# Editing a nanobody against cobalt-precorrin 5A hydrolase

The target was cobalt-precorrin 5A hydrolase from Azospirillaceae, an enzyme of vitamin B12 biosynthesis. The site combined its N-terminal segment with nearby helix ends, loops and strands.

Target sequence: MVGRPLIAGIGCRRGTSLAALSSALNDALANADRTRVDLTALASWTGKGDEPGLLALAEGWGLPLHLLDSDALTAQPVSQPSAAVTTLTGLPSVAEAAARATAGPNARPLLPRHVVGGVVVALVEGT

Starting nanobody: EVQLVESGGGLVQTGDSLRLSCAASGSIPKIDQMAWFRQAPGKQRELVARVDLSGPTQYADFAKVRFTISRDTAKQTVYLQMSSLRPEDTAVYYCAVQGRIFRYWGQGTQVTVSS

Folding the sequences together gives this model.
């Protein structure tokens, strides 16, 4: 049996701890009425490829981490674009865009933007 | 349609060993991970052990000493050797196989450990 893939897109500042990332992700899952077992992948921007907290999250939770470049992120139709985030980073809503790019063209947002402790999480289902 | 089929469960006594196996009924593209999870009554499903195709094996704390996961990727088969079983290991055990973003689940096999 194939379960629907559930992708968590992560946006965070540099140096964000594993604890903060874990807390935000657990809270997002609960808000979407999902559990850790439902989650099948993590996604973020290539600029976060060396963040120790994010790498530790992926390893500890046993999830592949997909890193999307700026072109892939800007191509995504996001539900809640942030003009302030786009102006500062040049990238629209990193969390949702990364999750959608990873999940594929028919992705369905369960939780397009959830913010806890400066960590942005988006939960997106693929098909 | 691909289905994962677990086998090897059953009723055993404290201290016994069991070997679970799980095989795919069809071809699963781009396998990256194989894993075992378990779900005891009234509890959430939890990881028991995971093995990446080319990476390290991970075990839950309760499994580190007593359980061993192994795989035969060519046959799309994953195994769980369980030793020194305890009543708290009673649960339905599920195999899982994952590619890039998709995870396939088995239907589960019951393991019951009596005192």
């Amino acid at each position: 049996m194939v379960g629907r893939p559930l992708i968590a897109g992560i946006g965070c500042r540099r140096g964000t701890s594993l604890a903060a990332l874990s807390s935000a992700l657990n809270d997002a899952l609960a808000n979407a009425d999902r559990t850790r077992v439902d989650l099948t992948a993590l996604a973020s921007w290539t600029g976060k490829g060396d963040e120790p907290g994010l790498l530790a999250l992926a390893e500890g939770w046993g999830l592949p981490l997909h890193l999307l470049d700026s072109d892939a992120l800007t191509a995504q139709p996001v539900s809640q674009p942030s003009a302030a985030v786009t102006t500062l980073t040049g990238l629209p809503s990193v969390a949702e865009a990364a999750a959608r790019a990873t999940a594929g063209p028919n992705a369905r947002p369960l939780l397009p933007r959830h913010v806890v402790g400066g960590v942005v999480v988006a939960l997106v289902e693929g098909t | 349609e691909v289905q994962l089929v677990e086998s090897g469960g059953g009723l055993v006594q404290t201290g016994d060993s069991l070997r679970l196996s799980c095989a795919a009924s069809g071809s699963i593209p781009k396998i990256d991970q194989m894993a075992w999870f378990r779900q005891a009554p009234g509890k959430q499903r939890e990881l028991v052990a995971r093995v990446d195709l080319s990476g390290p094996t991970q075990y839950a704390d309760f499994a580190k000493v007593r359980f061993t996961i192994s795989r035969d990727t060519a046959k799309q088969t994953v195994y769980l050797q369980m030793s020194s079983l305890r009543p708290e290991d009673t649960a339905v055990y599920y195999c899982a196989v994952q590619g890039r973003i998709f995870r396939y689940w088995g239907q589960g096999t019951q393991v019951t450990v009596s005192s």

Numbering runs sequentially along each chain and follows no antibody scheme. All structures and binding effects here were computed, and none was measured.

Initially, the binder's CDR3 loop lay against target Val2, Pro5, Thr40 and His66. CDR1 and CDR2 reached target Gly62, while the framework covered target Val37.

## 1. R50H/I101L/R103S/Y104L

Binder Arg50 had touched target Glu59 and Gly62, Ile101 target Pro5, Ile7 and Ala103, and Tyr104 target Val2. Binder Arg103 had hydrogen-bonded to the target backbone at Gly3, Val37 and Leu39. The variant came out behind the starting design in the prediction. It had no reliable pose, so contacts could not explain the loss.

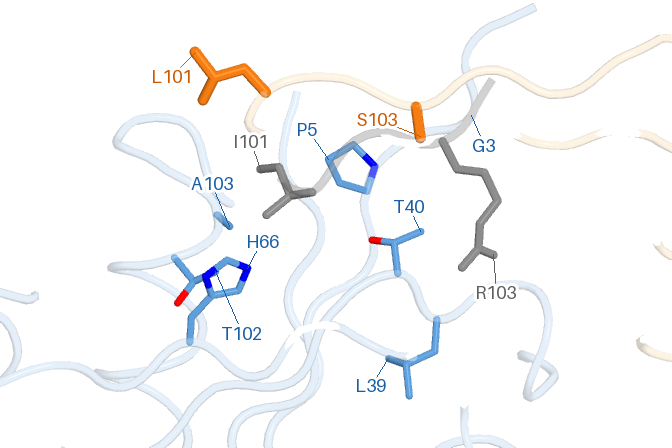
I101L and R103S laid onto the earlier pose near target Pro5, Leu39 and Thr40, with old side chains gray, new ones orange and target residues blue. Only one of the repeated predictions is pictured each time, with dashes for its possible hydrogen bonds; the text counts only contacts that most of the models share.

## 2. P56S

Binder Pro56, in CDR2, had made no steady target contact. The modelled interface improved, and the variant became the running best. Serine also lacked a steady contact, but binder Arg50 gained a hydrogen bond to the backbone of target Trp61. Removing the rigid proline may have let the loop settle differently.

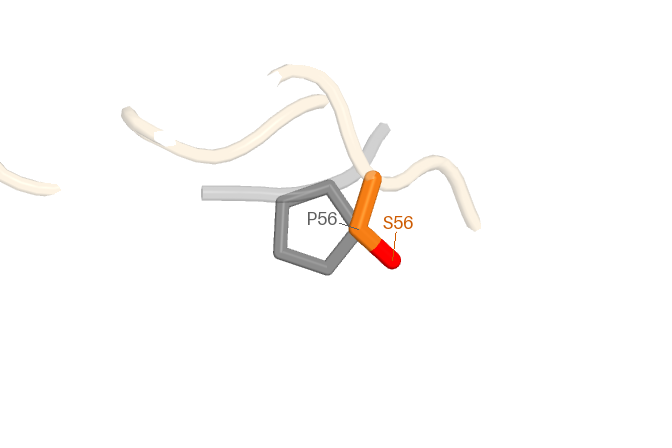
P56S, with no target residue close enough to draw.

## 3. S54G

Binder Ser54, also in CDR2, had no lasting partner on the target. Glycine was predicted to boost binding and was kept. It added no contact, and binder Arg45 stopped packing against target Val37. The contacts did not explain the gain, though glycine may have eased a turn.

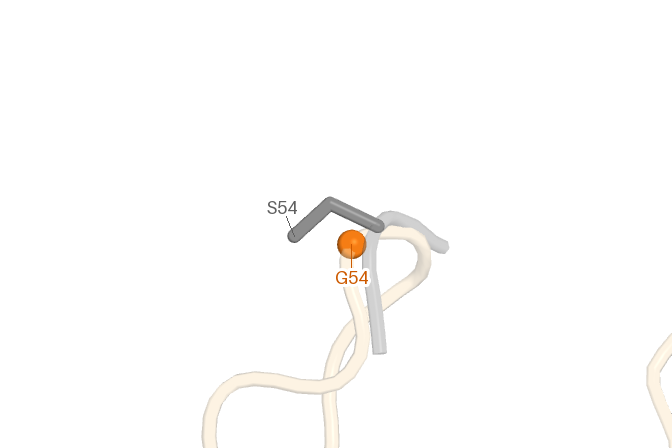
S54G, with no target residue within drawing range.

## 4. R50S

Binder Arg50 had rested against target Gly62, near the like charge of target Arg36. The modelled interaction got much weaker, and the edit was dropped. Serine made no steady contact, and binder Gln33 lost its packing against target Gly62, although binder Arg45 returned to target Val37. Serine was probably too short to reach the target, outweighing any relief from repulsion.

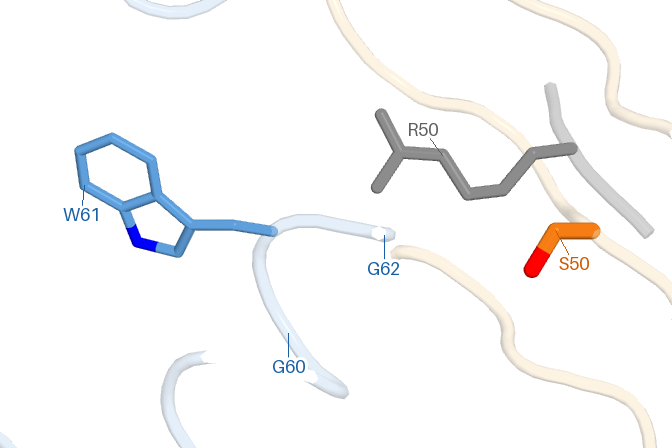
R50S beside target Gly60, Trp61 and Gly62.

## 5. R100Y/I101L/R103G/Y104R

In CDR3, Arg100 had contacted target His66 and Thr102, and Ile101 the hydrophobic patch around target Ile7. Binder Arg103 had held target Val37, Leu39 and Thr40, and Tyr104 target Val2. By the model, this variant was far less likely to bind, and it was discarded. It could not be placed confidently, perhaps because so much of the contacting loop changed.

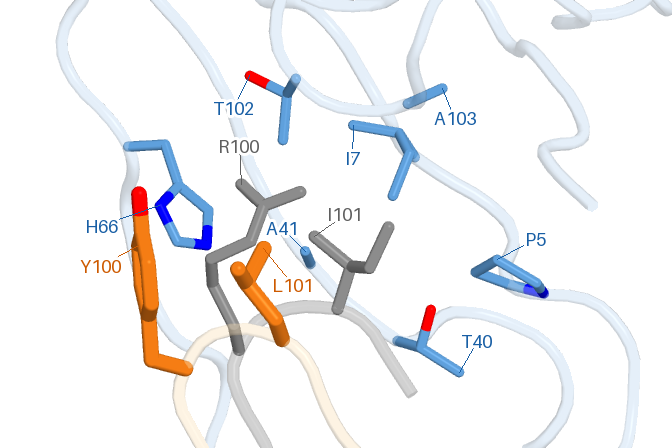
I101L and R100Y laid onto the earlier pose near target Pro5, Ile7, His66 and Thr102.

## 6. D52S/Q58L

In CDR2, Asp52 had lacked steady contacts, while Gln58 had hydrogen-bonded to the backbone of target Gly60. The pair came out ahead in the prediction and was carried forward. Ser52 had no steady partner, and Leu58 only grazed target residues 59 to 62. Binder Arg103 regained its backbone bond with target Gly3, while binder Gln33 and Gln98 lost some packing. Removing a negative charge from the loop facing target Glu59 may have helped, but neither edit was isolated.

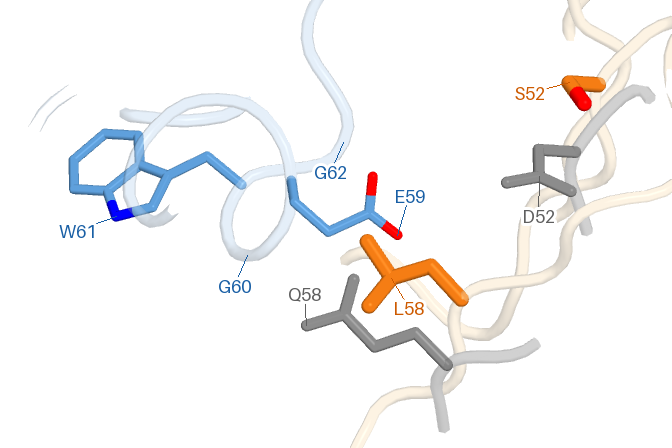
Q58L and D52S with target Glu59, Gly60, Trp61 and Gly62.

## 7. L58M/Q98S

Binder Leu58 had skimmed target residues 59 to 62, and Gln98 in CDR3 had bonded to the backbone of target Thr40. The modelled interface deteriorated sharply, leaving the running best unchanged. Met58 just brushed target Glu59, and Ser98 held nothing steadily. Binder Phe102 lost target Thr127, and Arg103 lost target Val37 and Thr40. A small residue at 98 may have left CDR3 poorly supported.

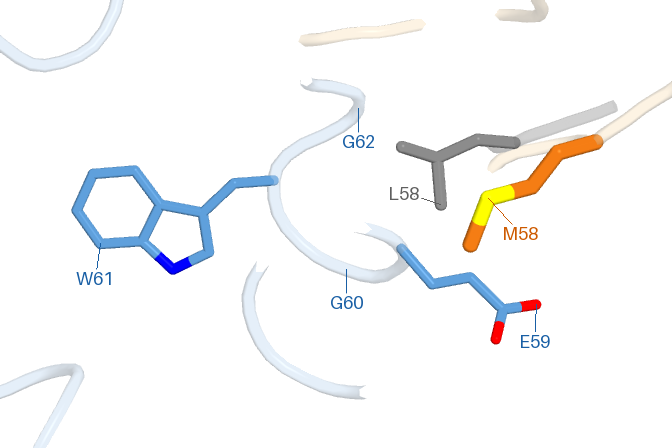
L58M beside target residues Glu59 through Gly62.

## 8. R100S

Binder Arg100 had packed against target His66, bonded to it through its own backbone, and bonded to the backbone of target Thr102. Serine was predicted to diminish binding and was not kept. It made only glancing contact with target Thr40, Pro64 and His66. Losing the backbone bond to the histidine was a plausible cause.

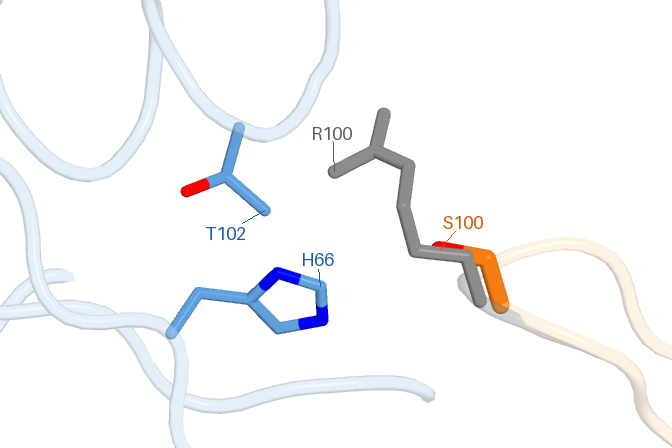
R100S next to target His66 and Thr102.

## 9. I31F/Q33Y/L58I/Q98D

In CDR1, Ile31 had no steady contact and Gln33 had grazed target residues 62 to 64. Binder Leu58 had lain loosely near target Gly60, and Gln98 had bonded to target Thr40. The variant fell far behind in the prediction and was set aside. No dependable pose emerged. Aspartate may have been a poor match for target backbone carbonyls, though any of the edits could have contributed.

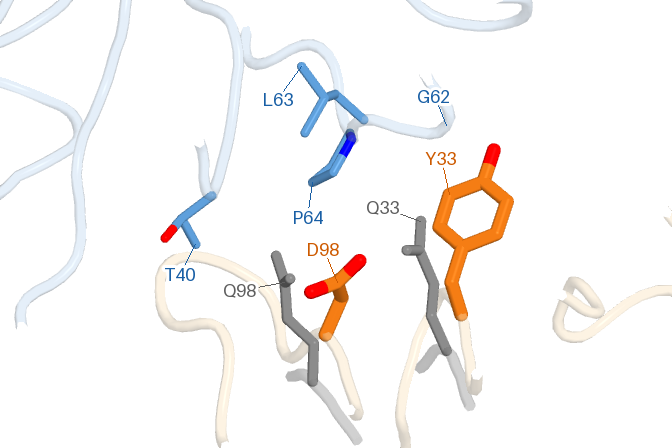
Q33Y and Q98D with target Thr40, Gly62, Leu63 and Pro64.

## 10. I101L

Binder Ile101 had nestled against target Pro5, Ile7 and Ala103, its backbone bonded to target Thr40. With leucine the modelled interaction got weaker, so isoleucine stayed. Leucine kept most contacts but traded target Ala103 for Thr102, and binder Arg100 lost its backbone bond to target His66. Since the two isomers differ in branching, the patch appeared to be sensitive to shape.

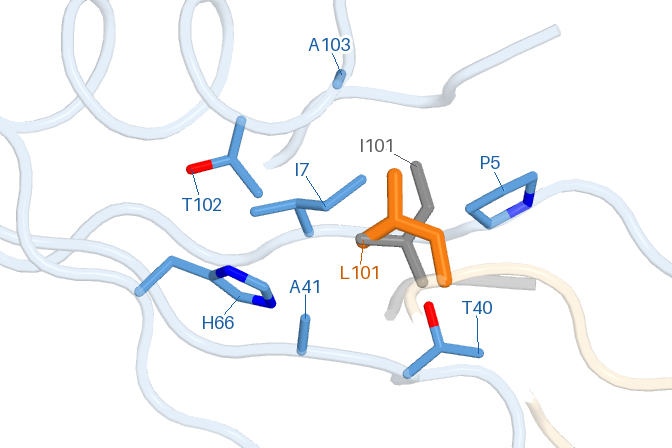
I101L among target Pro5, Ile7, Thr40, Thr102 and Ala103.

## 11. R50Q/G99L/F102Y

Binder Arg50 had by now formed a salt bridge with target Glu59 while touching Gly62. Binder Gly99 had no steady partner, and Phe102 had covered target Val2, Pro5 and Thr127. The variant was more likely to bind, by the model, and became the running best.

Gln50 packed against target Gly62 and bonded to its backbone, Leu99 made no steady contact, and Tyr102 retained only target Pro5. Binder Ile101 added target His66 and Thr102, while Arg100 lost its backbone bond to that histidine. A neutral amide may have suited the exposed backbone near target Arg36, although the edits were not separated here.

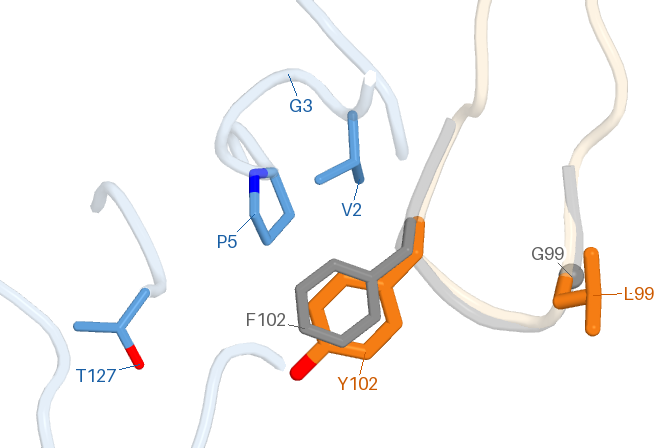
F102Y and G99L with target Val2, Gly3, Pro5 and Thr127.

## 12. Q33F/L58I/Y102N/R103K

Binder Gln33 had bonded to the backbone of target Gly62, with Leu58 loosely nearby. Binder Tyr102 had touched target Pro5, and Arg103 target Gly3, Val37, Leu39 and Thr40. These edits were predicted to diminish binding greatly and were dropped. The pose was uncertain. Possibly it mattered that phenylalanine's side chain cannot donate a hydrogen bond and lysine cannot bridge carbonyls as broadly as arginine.

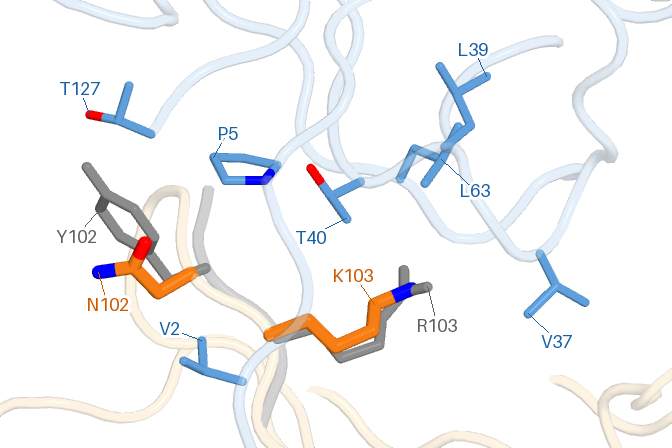
R103K and Y102N laid onto the earlier pose near target Pro5, Val37, Leu39 and Thr40.

## 13. Q50R/R100S

Binder Gln50 had bonded to target Gly62, and Arg100 had contacted target His66 and Thr102. The modelled interface deteriorated markedly, and the running best stood. Arg50 restored the salt bridge with target Glu59, Ser100 scarcely reached target Pro64 and His66, and binder Ile101 gained target Ala41. The salt bridge evidently did not offset the cost of the pair.

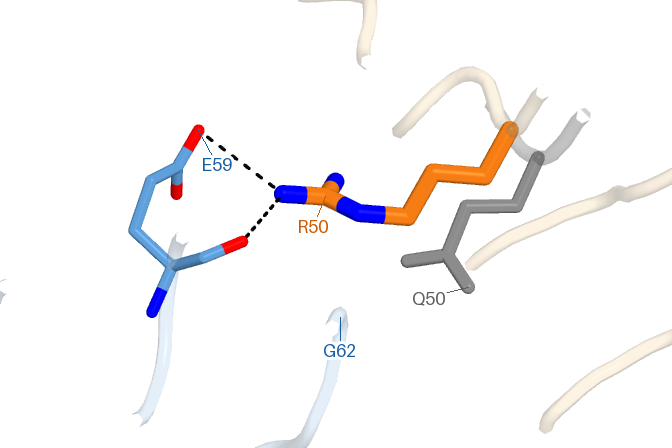
Q50R beside target Glu59 and Gly62.

## 14. Q98F/R100K/R103P/Y104R

Binder Gln98 and Arg103 had both engaged target Thr40, while Arg100 had touched target His66 and Tyr104 target Val2. The prediction put this variant far behind, and it was discarded. No trustworthy pose resulted. Proline lacks both a backbone NH and arginine's side-chain donors, so it may have contributed.

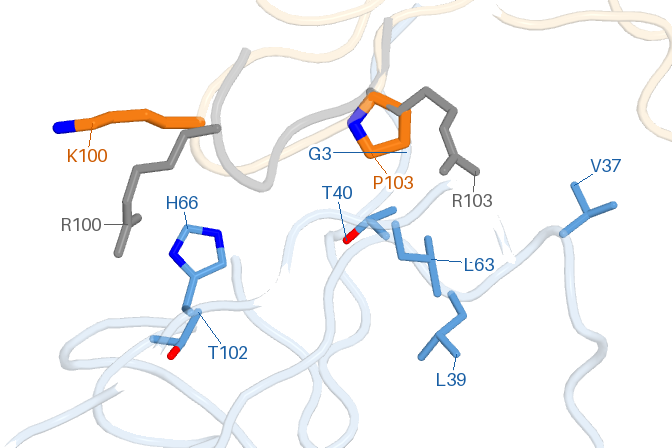
R103P and R100K laid onto the earlier pose near target Gly3, Val37, Thr40 and His66.

## 15. L58V/I101Y/R103L

Binder Leu58 had brushed target residues 59 to 62, Ile101 had filled the patch around target Ile7, and Arg103 had bonded to target backbone. The modelled interaction became far weaker, and nothing was kept. Without a settled pose, crowding by tyrosine and the loss of arginine's hydrogen bonds remained conjectures.

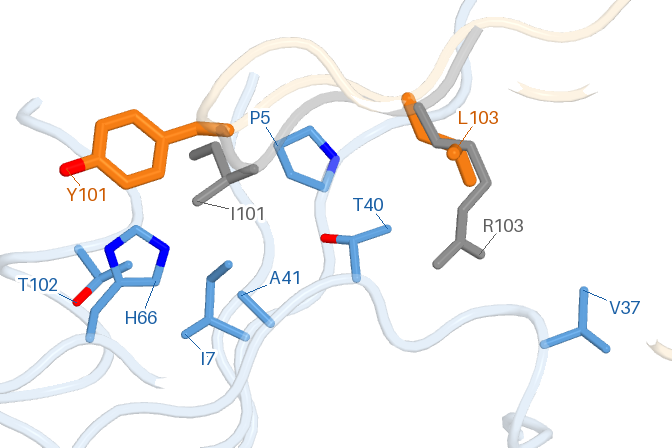
I101Y and R103L laid onto the earlier pose near target Pro5, Ile7, Val37 and Thr40.

## 16. L58A/R100A/Y102F/R103Y

Binder Leu58 had lain lightly near target Gly60, with Arg100 against target His66, Tyr102 against target Pro5 and Arg103 against target Thr40. By the model, binding was much less likely, so the running best remained. Like the earlier variants that replaced Arg103, this one could not be placed reliably.

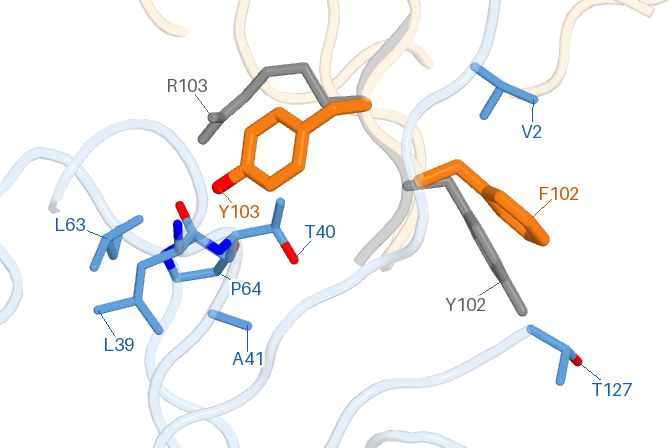
R103Y and Y102F laid onto the earlier pose near target Val2, Leu39, Thr40 and Thr127.

## 17. R100S

In the running best, binder Arg100 had packed against target His66 and bonded to the backbone of target Thr102. Predicted binding was about unchanged, and the edit was not adopted. Serine only skimmed target Pro64 and His66. Unlike in variant 8, there was no backbone bond to the histidine to lose, which may explain the difference. The result also pointed to Q50R as the liability in variant 13.

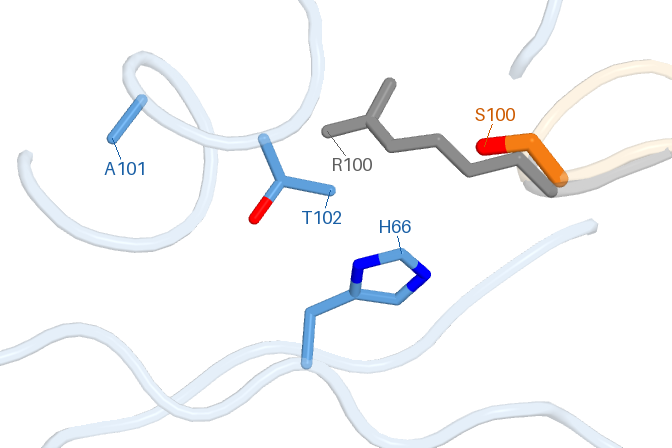
R100S with target His66, Ala101 and Thr102.

## 18. I28S/I31F/Q98I/R100S

In CDR1, Ile28 and Ile31 had made no steady contacts. Binder Gln98 had bonded to target Thr40, and Arg100 had touched target His66 and Thr102. The modelled interface improved, and all four edits were kept.

The pose shifted. Ile98 packed against target Thr40 and Pro64, the Ser100 backbone bonded to target His66, and Ser28 and Phe31 had no steady partners. Binder Asp32 gained target Pro64, Leu47 gained target Val37, Gln50 moved from target Gly62 to Trp61, and Ile101 lost target Thr102. Nonpolar packing and the recovered backbone bond may both have helped, but no single edit could be credited.

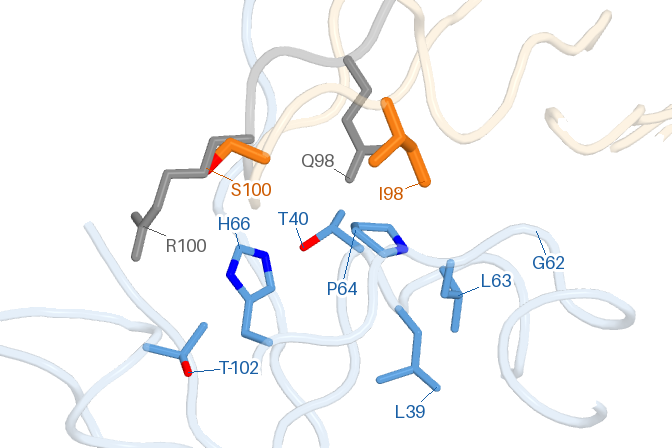
Q98I and R100S with target Thr40, Pro64, His66 and Thr102.

## The resulting design

Variant 18 was the best overall, far ahead of the start in the prediction and with a confidently modelled interface. It carried I28S/I31F/R50Q/D52S/S54G/P56S/Q58L/Q98I/G99L/R100S/F102Y.

Final sequence: EVQLVESGGGLVQTGDSLRLSCAASGSSPKFDQMAWFRQAPGKQRELVAQVSLGGSTLYADFAKVRFTISRDTAKQTVYLQMSSLRPEDTAVYYCAVILSIYRYWGQGTQVTVSS

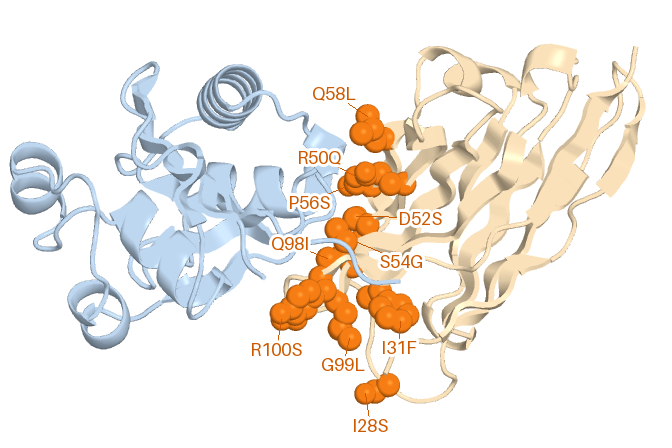
The final complex, with the target pale blue, the binder pale orange and side chains that differ from the start as orange spheres.

## What this target wants from a binder

The predictions favored a CDR3 that paired close nonpolar packing with hydrogen bonds to exposed target backbone. Binder Ile101 fitted against target Pro5, Ile7, Ala41 and His66, and Ile98 against target Thr40 and Pro64. Aromatic Tyr102 and Tyr104 covered the target's N-terminal segment, while Arg103 bonded to target Gly3, Val37 and Leu39. At binder position 100, a backbone bond appeared to suffice.

Around target residues 59 to 62, the predictions favored neutral polar side chains. Binder Gln33 and Gln50 reached the target backbone, and Ser52 and Ser56 ultimately bonded to target Glu59.

They disfavored leucine at binder position 101, serine at 50 and, in the later design, a return to arginine there. Variants that replaced Arg103 or put an aromatic residue at 33 always fell behind, so the predictions also favored avoiding those edits, though neither kind was tested alone.